# Designing a minibinder against a grass glutathione transferase

Near the C-terminus of the target, a glutathione transferase from the Pooideae grasses, a phenylalanine sits on a strand, its ring surrounded by side chains of an 82-residue minibinder. All structures here, and all effects on binding, are computed predictions rather than measurements.

Target sequence: MSLLQPFGKVPALQDGDLVLFEARAIAKYVLRKYKTEQADLLREGDPEEAVMVDVWTEVEAHQYHQALRLIMLECFLNPTLRGLPTNQEVVYEAVEKTKKVLEIYEARLSEHRYLAGDFFSFADLNHFASTFYIVDATPYGSLLDSYPRVKAWWEDLMSRPGLVAPGFESSSLV

Starting binder: MNRERLRALLEQMAELARNVGVDSPDAIENIMEAFELALLLQMIEAILNDDDDDDDLHMHPHLEVEKGEDDDSVHLHVEITR

A model of the two together, with the target as the first chain:
Amino acid sequence: MSLLQPFGKVPALQDGDLVLFEARAIAKYVLRKYKTEQADLLREGDPEEAVMVDVWTEVEAHQYHQALRLIMLECFLNPTLRGLPTNQEVVYEAVEKTKKVLEIYEARLSEHRYLAGDFFSFADLNHFASTFYIVDATPYGSLLDSYPRVKAWWEDLMSRPGLVAPGFESSSLV
Amino acid sequence: MNRERLRALLEQMAELARNVGVDSPDAIENIMEAFELALLLQMIEAILNDDDDDDDLHMHPHLEVEKGEDDDSVHLHVEITR
């Protein structure tokens, strides 16, 4: 049975009677609800840390993801799902935007161990999926080679306790 | 982190969408976002279960892909259990 959400957009989470959508809101809900002393990725007990997590989460949403989005679509999803050739002009523009974002990230990570500060947080973790797309599903993973602090930061993300054997259940409804 | 397994998951999701025939731009972006959330929640699950004094938290993603007459839809439904 599929979930209907008001905009017809995935993803959605159902937790009892609560239906959520918007990936970042869903992730924050889970992190808040199941927080432990060792896994407090939102840092809401310290207002200055919490606001920096919010800042760099918004930077991910509006700068980082927006720059990477077209690379993911043109280099992987459109060819695979729509049979369309990669639009290289779109990709070149998106790569140039990505370089500008990575320059900002490089400077930030030269001054702090992680994006929100000298602590790992959701602001860092939220970059994992889009970065993985770029690194492992497109030819542009090598962009990180020019940004050694960003590259080390990505390697830190990849080194963390790994995915528990992930899987999808799937169905189709006509 | 097992990169090969993550890559296989990405390819499995893409193959599912291709087999159903989902090709609208909105549906393709929803597939991208569904994978991103599924992967993010898997990372969160691993982190939350690392110091387990209680039963482990389990997330069960289910991707629903519907080919419609006028539009396609993609929904990622996640159930959480202990």
């Amino acid at each position: 049975m599929s979930l209907l959400q008001p905009f017809g957009k995935v993803p959605a989470l159902q937790d009892g009677d609560l239906v959520l959508f918007e990936a970042r809101a869903i992730a924050k809900y889970v992190l808040r609800k199941y927080k432990t002393e060792q896994a407090d990725l939102l840092r809401e007990g310290d207002p200055e840390e919490a606001v920096m997590v919010d800042v760099w989460t918004e930077v991910e949403a509006h700068q980082y993801h927006q720059a990477l989005r077209l690379i993911m679509l043109e280099c992987f999803l459109n060819p695979t799902l729509r049979g369309l050739p990669t639009n290289q002009e779109v990709v070149y523009e998106a790569v140039e935007k990505t370089k500008k974002v990575l320059e900002i990230y490089e400077a930030r990570l030269s001054e702090h161990r992680y994006l929100a500060g000298d602590f790992f947080s959701f602001a860092d973790l939220n970059h994992f999926a889009s970065t993985f797309y770029i690194v492992d599903a497109t030819p542009y993973g090598s962009l990180l080679d020019s940004y050694p602090r960003v590259k080390a930061w990505w390697e830190d993300l990849m080194s963390r306790p790994g995915l528990v054997a992930p899987g999808f259940e799937s169905s189709s409804l006509v | 982190m097992n990169r090969e397994r993550l890559r296989a998951l990405l390819e499995q999701m893409a193959e599912l969408a291709r087999n159903v025939g989902v090709d609208s731009p909105d549906a393709i972006e929803n597939i991208m976002e569904a994978f991103e959330l599924a992967l993010l929640l898997q990372m969160i699950e691993a982190i939350l279960n690392d110091d387990d004094d209680d039963d482990d938290l389990h997330m069960h993603p289910h991707l629903e892909v519907e080919k419609g007459e006028d539009d396609d839809s993609v929904h990622l439904h996640v159930e959480i259990t202990r």

That phenylalanine is target F168. The binder's helix 1 covers a neighboring aromatic patch, target F76, F128, F132 and Y133, while helix 2 runs across several target helices. Strand 1 pairs with target E169 to L173, and strand 2 lies along target A12 to Q14.

Each step is compared with the reference, the best design so far, which is initially the starting binder. Residues belong to the binder unless introduced as the target's.

## Step 1. R5E, E36Q, D51A

Mutant R5E/E36Q/D51A is predicted to preserve target binding. In helix 2, E36 hydrogen-bonds to target H65 and touches target A129 and Y133; neutral Q36 keeps only the alanine contact. E5 leaves target A165, and A51 settles against target Q38. The lost contacts appear dispensable or compensated, and the reference stays.

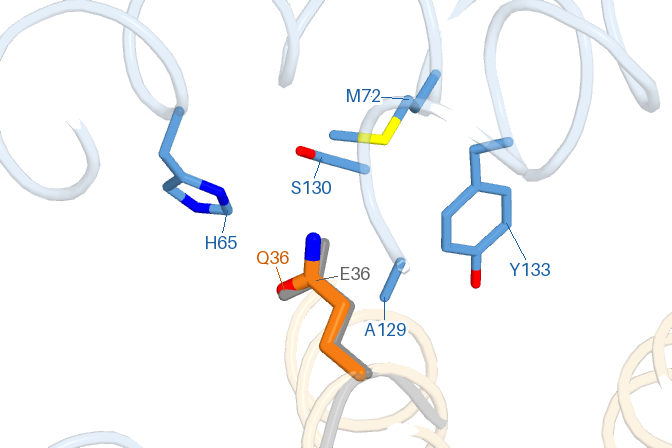
E36Q, with the old side chain gray, the new one orange, and target residues including H65, A129 and Y133 blue. Only one of the repeated predictions is pictured each time, with dashes for its possible hydrogen bonds; only those that persist from model to model count as bonds in the text.

## Step 2. F35Y, Q42T, D50G

F35Y/Q42T/D50G likely leaves modelled complex formation about the same. In helix 2, Y35 retains target Y133 but loses target F168, while T42 keeps target L163 and trades target P166 for V164. Loop residue D50 had little contact to lose. K67's backbone bond to target L173 also disappears, without evident net cost. Nothing is carried forward.

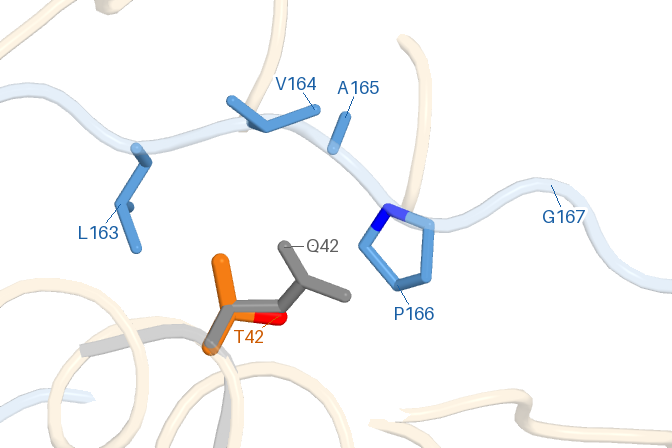
Q42T beside target L163, V164 and P166.

## Step 3. L10R, E29D, E36R, H62K

In the L10R/E29D/E36R/H62K variant, predicted recognition of the target is better. R10, in helix 1, keeps leucine's contacts with target F76 and Y133 and adds a salt bridge to target D136. R36 reaches beyond the old glutamate's partners to form a salt bridge with target E60 and hydrogen bonds with target N126 and S130, despite the like charge of target R24 nearby.

D29 retains the salt bridge to target R69 but leaves target L73, and K62 loses a hydrogen bond to target S171. The arginines, with long stems and charged tips, plausibly explain the gain, though neither is tested alone. All four changes enter the reference.

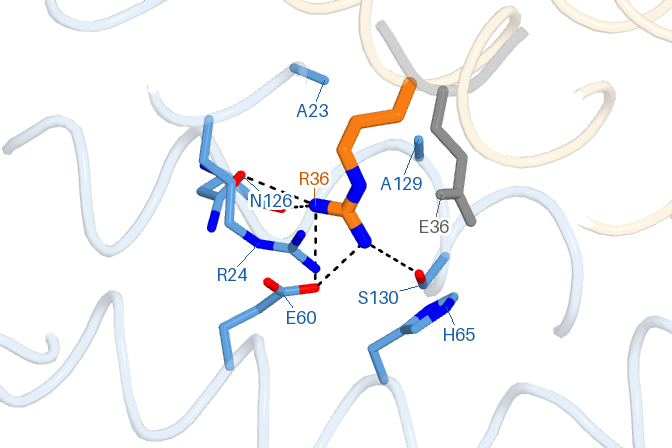
E36R among target R24, E60, H65, N126 and S130.

## Step 4. D23P, M32F, R36K, L63M

Mutant D23P/M32F/R36K/L63M has diminished predicted binding. K36 remains near target R24 but loses the bonds to target E60, N126 and S130, suggesting that positive charge cannot substitute for arginine's branched tip. F32 also moves from target L73 and L77 toward target H65 and Y133, so the blame may be shared. P23 and M63 add contacts, but the set is discarded.

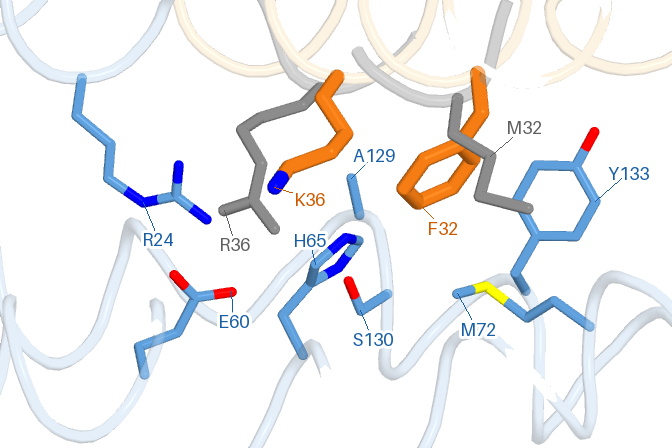
R36K and M32F with target R24, E60, H65, M72 and Y133.

## Step 5. N30F, I31V, I44M, I47V

N30F/I31V/I44M/I47V likely disfavors complex formation in the model. Along helix 2, F30 adds target P11, V31 loses only faint contacts, and V47 keeps its partners. M44 exchanges target L125 for V30. The whole binder shifts and R3 loses its hold around target D136, so repacking one helix may disturb the other. The reference stands.

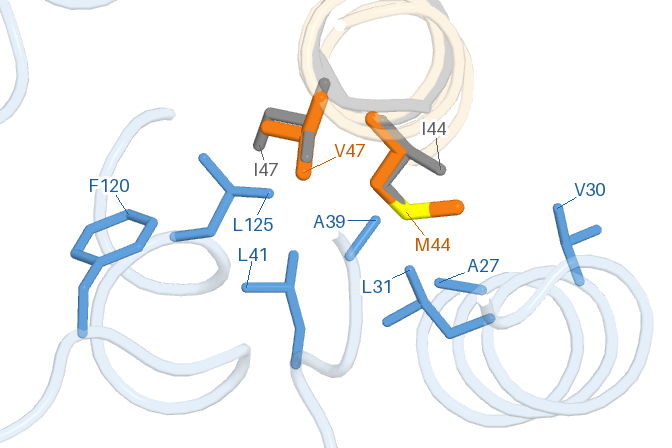
I44M and I47V near target A27, V30, L31, L41 and L125.

## Step 6. L9K, D23N, E64R, V65I

In the L9K/D23N/E64R/V65I variant, computed recognition is far poorer. K9 still meets target F168, but brings a charge where leucine offered a nonpolar surface. In strand 1, I65 loses the backbone bonds to target S171 and L173, and R64 finds no lasting partner. N23 only grazes target R82. Charge burial or loosened strand pairing could be responsible, and the changes are dropped.

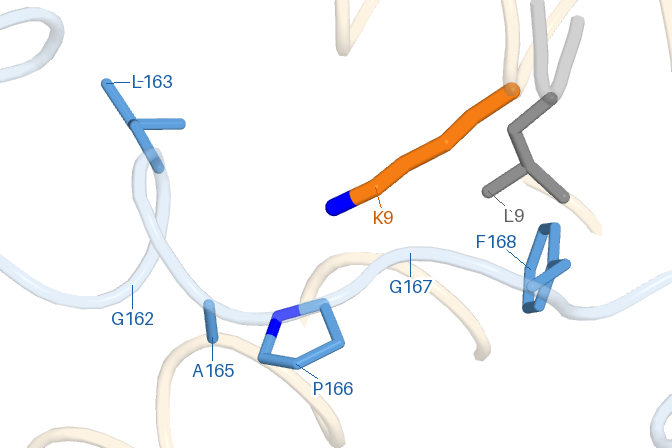
L9K beside target L163, P166 and F168.

## Step 7. R10V, L48N, E66F, K67F

Mutant R10V/L48N/E66F/K67F shows greatly diminished binding in the prediction. V10 still touches target F76 and Y133 but cannot form the salt bridge to target D136. Both new phenylalanines lose target L173, suggesting a frayed strand end. N48 replaces nonpolar contact with target Y34 by a hydrogen bond to its backbone. These effects cannot be separated, and the reference remains.

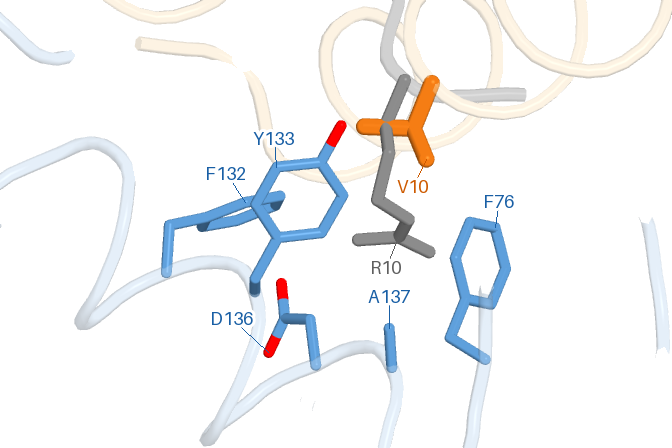
R10V with target F76, Y133 and D136.

## Step 8. I28T, E33D, H75N, E79I

I28T/E33D/H75N/E79I is expected to strongly disfavor complex formation. Early in helix 2, I28 rests against target L77 and R82; T28 instead meets target R69 and L73 as the binder shifts. D33 leaves target P11 and approaches target E22, a probable repulsion. Positions 75 and 79 contribute little contact before or after. None is kept.

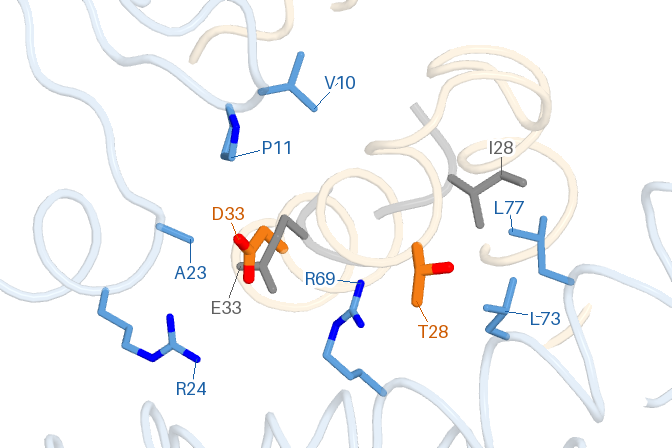
I28T and E33D near target P11, R69, L73 and L77.

## Step 9. L40K, L41I, K67D, I80T

In the L40K/L41I/K67D/I80T variant, modelled recognition is much poorer. L40 lies among target A27, F122 and L125. K40 keeps only the leucine of these, and its new hydrogen bond to target N126 may not repay the cost of burying a charge. I41 loses target V30, D67 loses target L173, and T80 abandons nonpolar contacts to bond with target D15. The reference is unchanged.

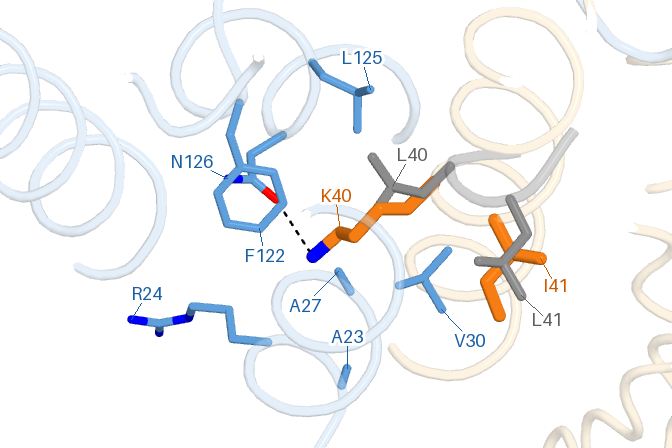
L40K and L41I with target A27, V30, F122, L125 and N126.

## Step 10. M1V, V22T, E33M

Mutant M1V/V22T/E33M is predicted to bind less well. V1 keeps its backbone bonds to target M158 and R160 but loses target G162. T22 gains hydrogen bonds to target L81 and R82, and M33 moves from target P11 to H65. These local contacts do not clearly explain the decline, though R3 also withdraws from target F132 and D136. The set is dropped.

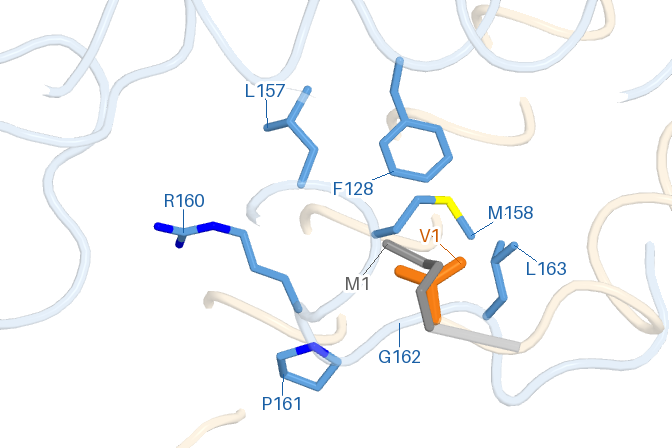
M1V beside target F128, M158, R160 and G162.

## Step 11. D23T, P61L, E64T

D23T/P61L/E64T likely favors complex formation, by prediction. Proline has no backbone NH to donate. Leucine does, and L61 adds a backbone bond to target G167 while keeping target F168 and E169. T64 turns a glancing contact with target S171 into a hydrogen bond, and loop residue T23 bonds through its backbone to target R82. Extended strand pairing is a reasonable explanation, though the changes are tested only together. All three join the reference.

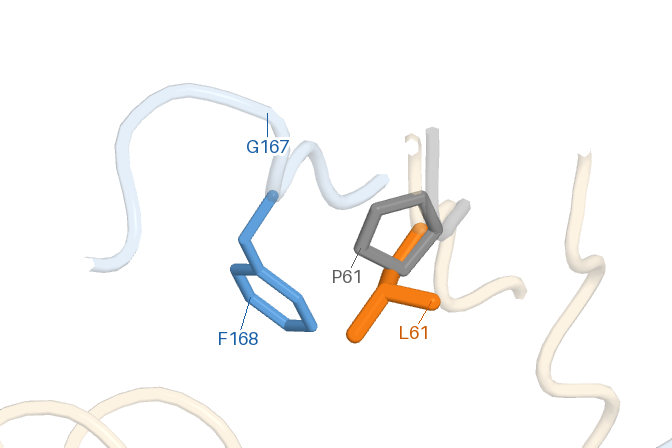
P61L beside target G167 and F168.

## Step 12. M32Q, L40T, V65I

In the M32Q/L40T/V65I variant, predicted recognition is essentially intact. Q32 keeps target M72 and L77 while losing target R69 and L73, and T40 keeps only target L125. Both positions apparently tolerate a neutral polar residue. I65 retains its backbone pairing here, so isoleucine alone probably does not explain step 6. With no gain, the reference stays.

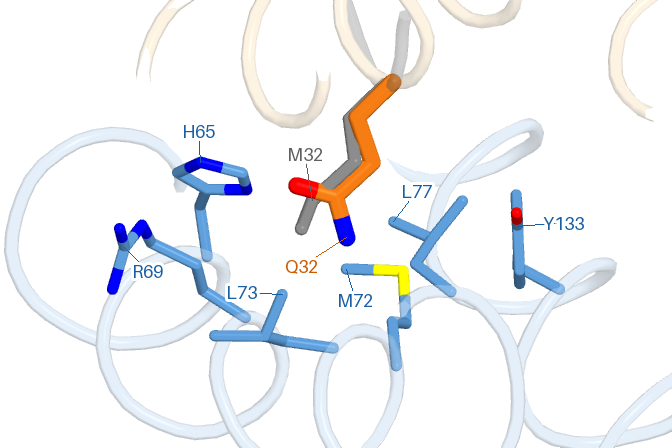
M32Q among target R69, M72, L73 and L77.

## Step 13. M32Q, Q42A, I80P

Mutant M32Q/Q42A/I80P has sharply diminished computed binding. Q32 again touches target M72 and L77, and its tolerance in step 12 points toward the other changes. A42 gives up target V164 and A165 for P166. P80 loses target V30 while meeting target L13 and D15; proline's constrained backbone may distort strand 2. Nothing is retained.

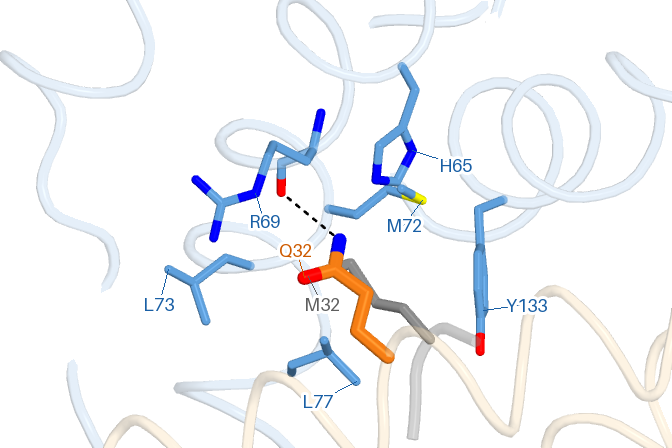
M32Q with target H65, R69, M72 and L77.

## Step 14. A34L, Q42A, M43Y, I44L

A34L/Q42A/M43Y/I44L is predicted to strongly disfavor complex formation. M43 fits against target L125 and F128; bulkier Y43 leaves the latter and reaches target L41, F120 and L163. L44 loses target A27 and L125, A42 only brushes the target's loop, and L34 finds no stable partner. This face of helix 2 seems sensitive to shape as well as hydrophobicity. The reference holds.

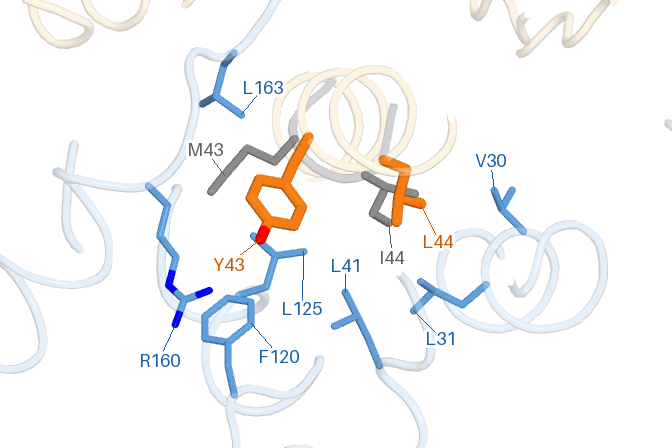
M43Y and I44L near target V30, L31, L41, F120 and L125.

## Step 15. M32D, Q42Y, V78M, R82V

In the M32D/Q42Y/V78M/R82V variant, expected recognition is far poorer. D32 loses methionine's packing against target M72, L73 and L77; a short, charged side chain probably suits this patch less than glutamine does. M78 loses strand 2's backbone bond to target A12. Y42 turns toward target P166 and F168, while V82 keeps target Y34. The set is discarded.

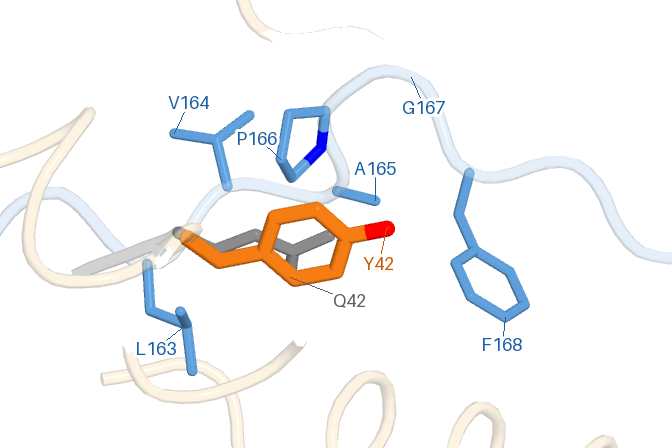
Q42Y beside target L163, P166 and F168.

## Step 16. E45Q, V78I, I80P

Mutant E45Q/V78I/I80P shows greatly diminished modelled binding. Position 78 switches its backbone bond from target A12 to Q14, and P80 leaves target V30 and Y34 for D15. Q45 hardly meets the target. Altered pairing of strand 2 is a plausible cause, and I80P again accompanies a large loss without being isolated. The reference remains.

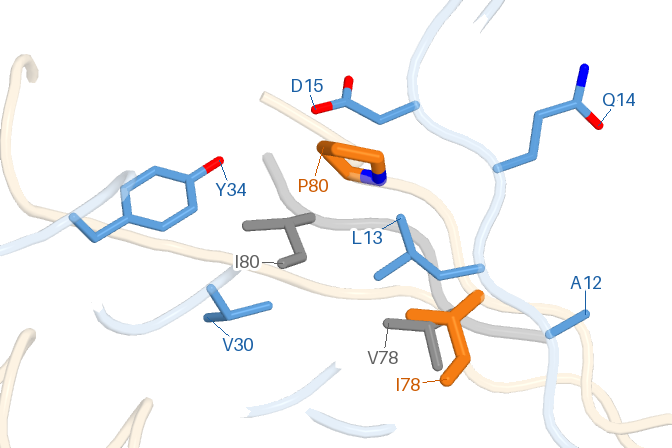
V78I and I80P with target A12, Q14, D15, V30 and Y34.

## Step 17. R3M, R7K, R36A, L48E

R3M/R7K/R36A/L48E likely disfavors formation of the modelled complex. M3 and K7 both lose salt bridges to target D136. A36 cannot reach target E60, H65, N126 or S130, and E48 trades contact with target Y34 for a hydrogen bond to target T36. The decline is consistent with useful arginine contacts, though it cannot rank them. The changes are dropped.

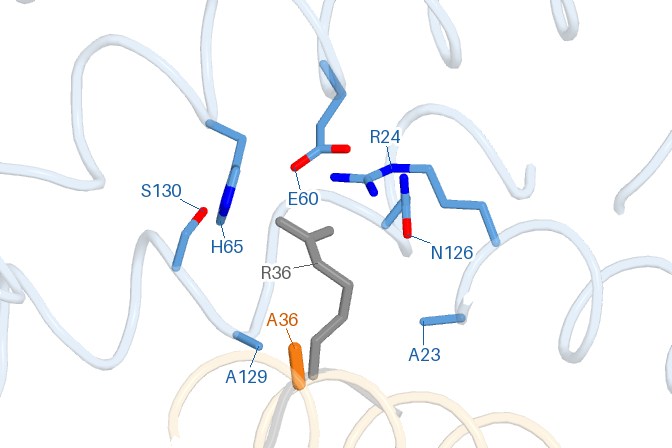
R36A among target E60, H65, N126, A129 and S130.

## Step 18. L39R, M43A, L61I, L63A

In the L39R/M43A/L61I/L63A variant, predicted recognition is much poorer. R39 bonds to the backbone of target L163 and A165, but places a charge beside target F128, which A43 no longer reaches. I61 loses the bond to target G167, while A63 keeps its contacts. A disrupted hydrophobic center and shorter strand pairing may both contribute. The reference stands.

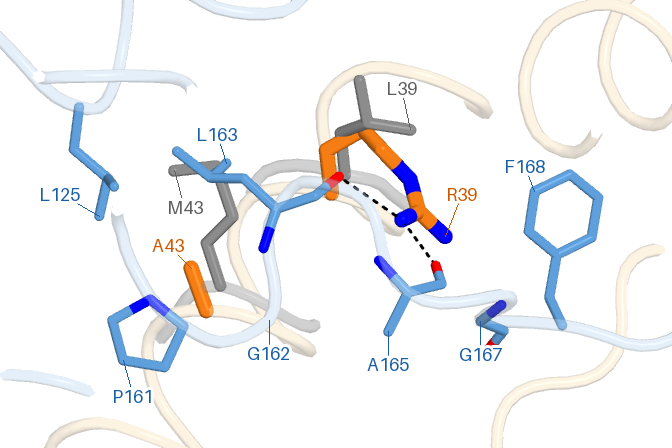
L39R and M43A near target L125, L163 and A165.

## The resulting design

The best design overall is the reference from step 11, carrying L10R, D23T, E29D, E36R, P61L, H62K and E64T. It is predicted to bind better than the start, with a confidently modelled interface.

Final binder: MNRERLRALREQMAELARNVGVTSPDAIDNIMEAFRLALLLQMIEAILNDDDDDDDLHMHLKLTVEKGEDDDSVHLHVEITR

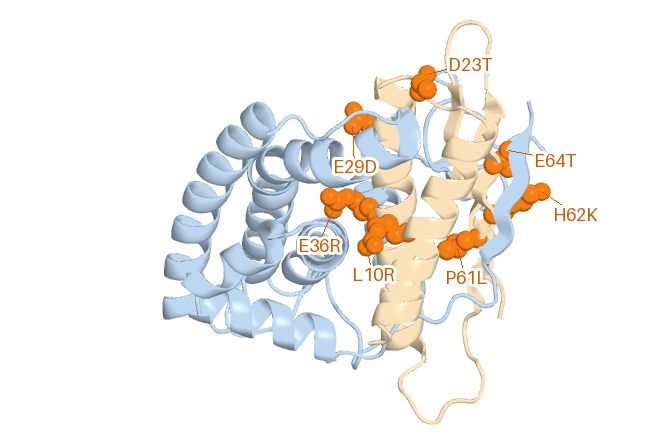
The whole final complex, with the target pale blue, the binder pale orange, and side chains that differ from the start as orange spheres.

## What this target wants

The predictions favor arginine at two polar sites. R3, R7 and R10 gather around target D136, while R36 links target E60 with neighboring hydrogen-bond partners. An acidic residue at 29 complements target R69.

Around these sites they favor fitted nonpolar side chains: L9 against target F168, I28 and M32 against target L77, and L39, L40, M43 and I44 over the surface around target L125 and F128. Glutamine at 32 and threonine at 40 are tolerated.

They also favor well-paired strands, with leucine at 61 and threonine at 64 along the target's C-terminal strand, V78 paired with target A12, and I80 against target V30 and Y34.

The predictions argue against charges at 9, 32, 39 or 40, proline at 80, alanine at 42, and reshaping positions 43 and 44. Because every change came in a group, each of these preferences is an inference from combined effects.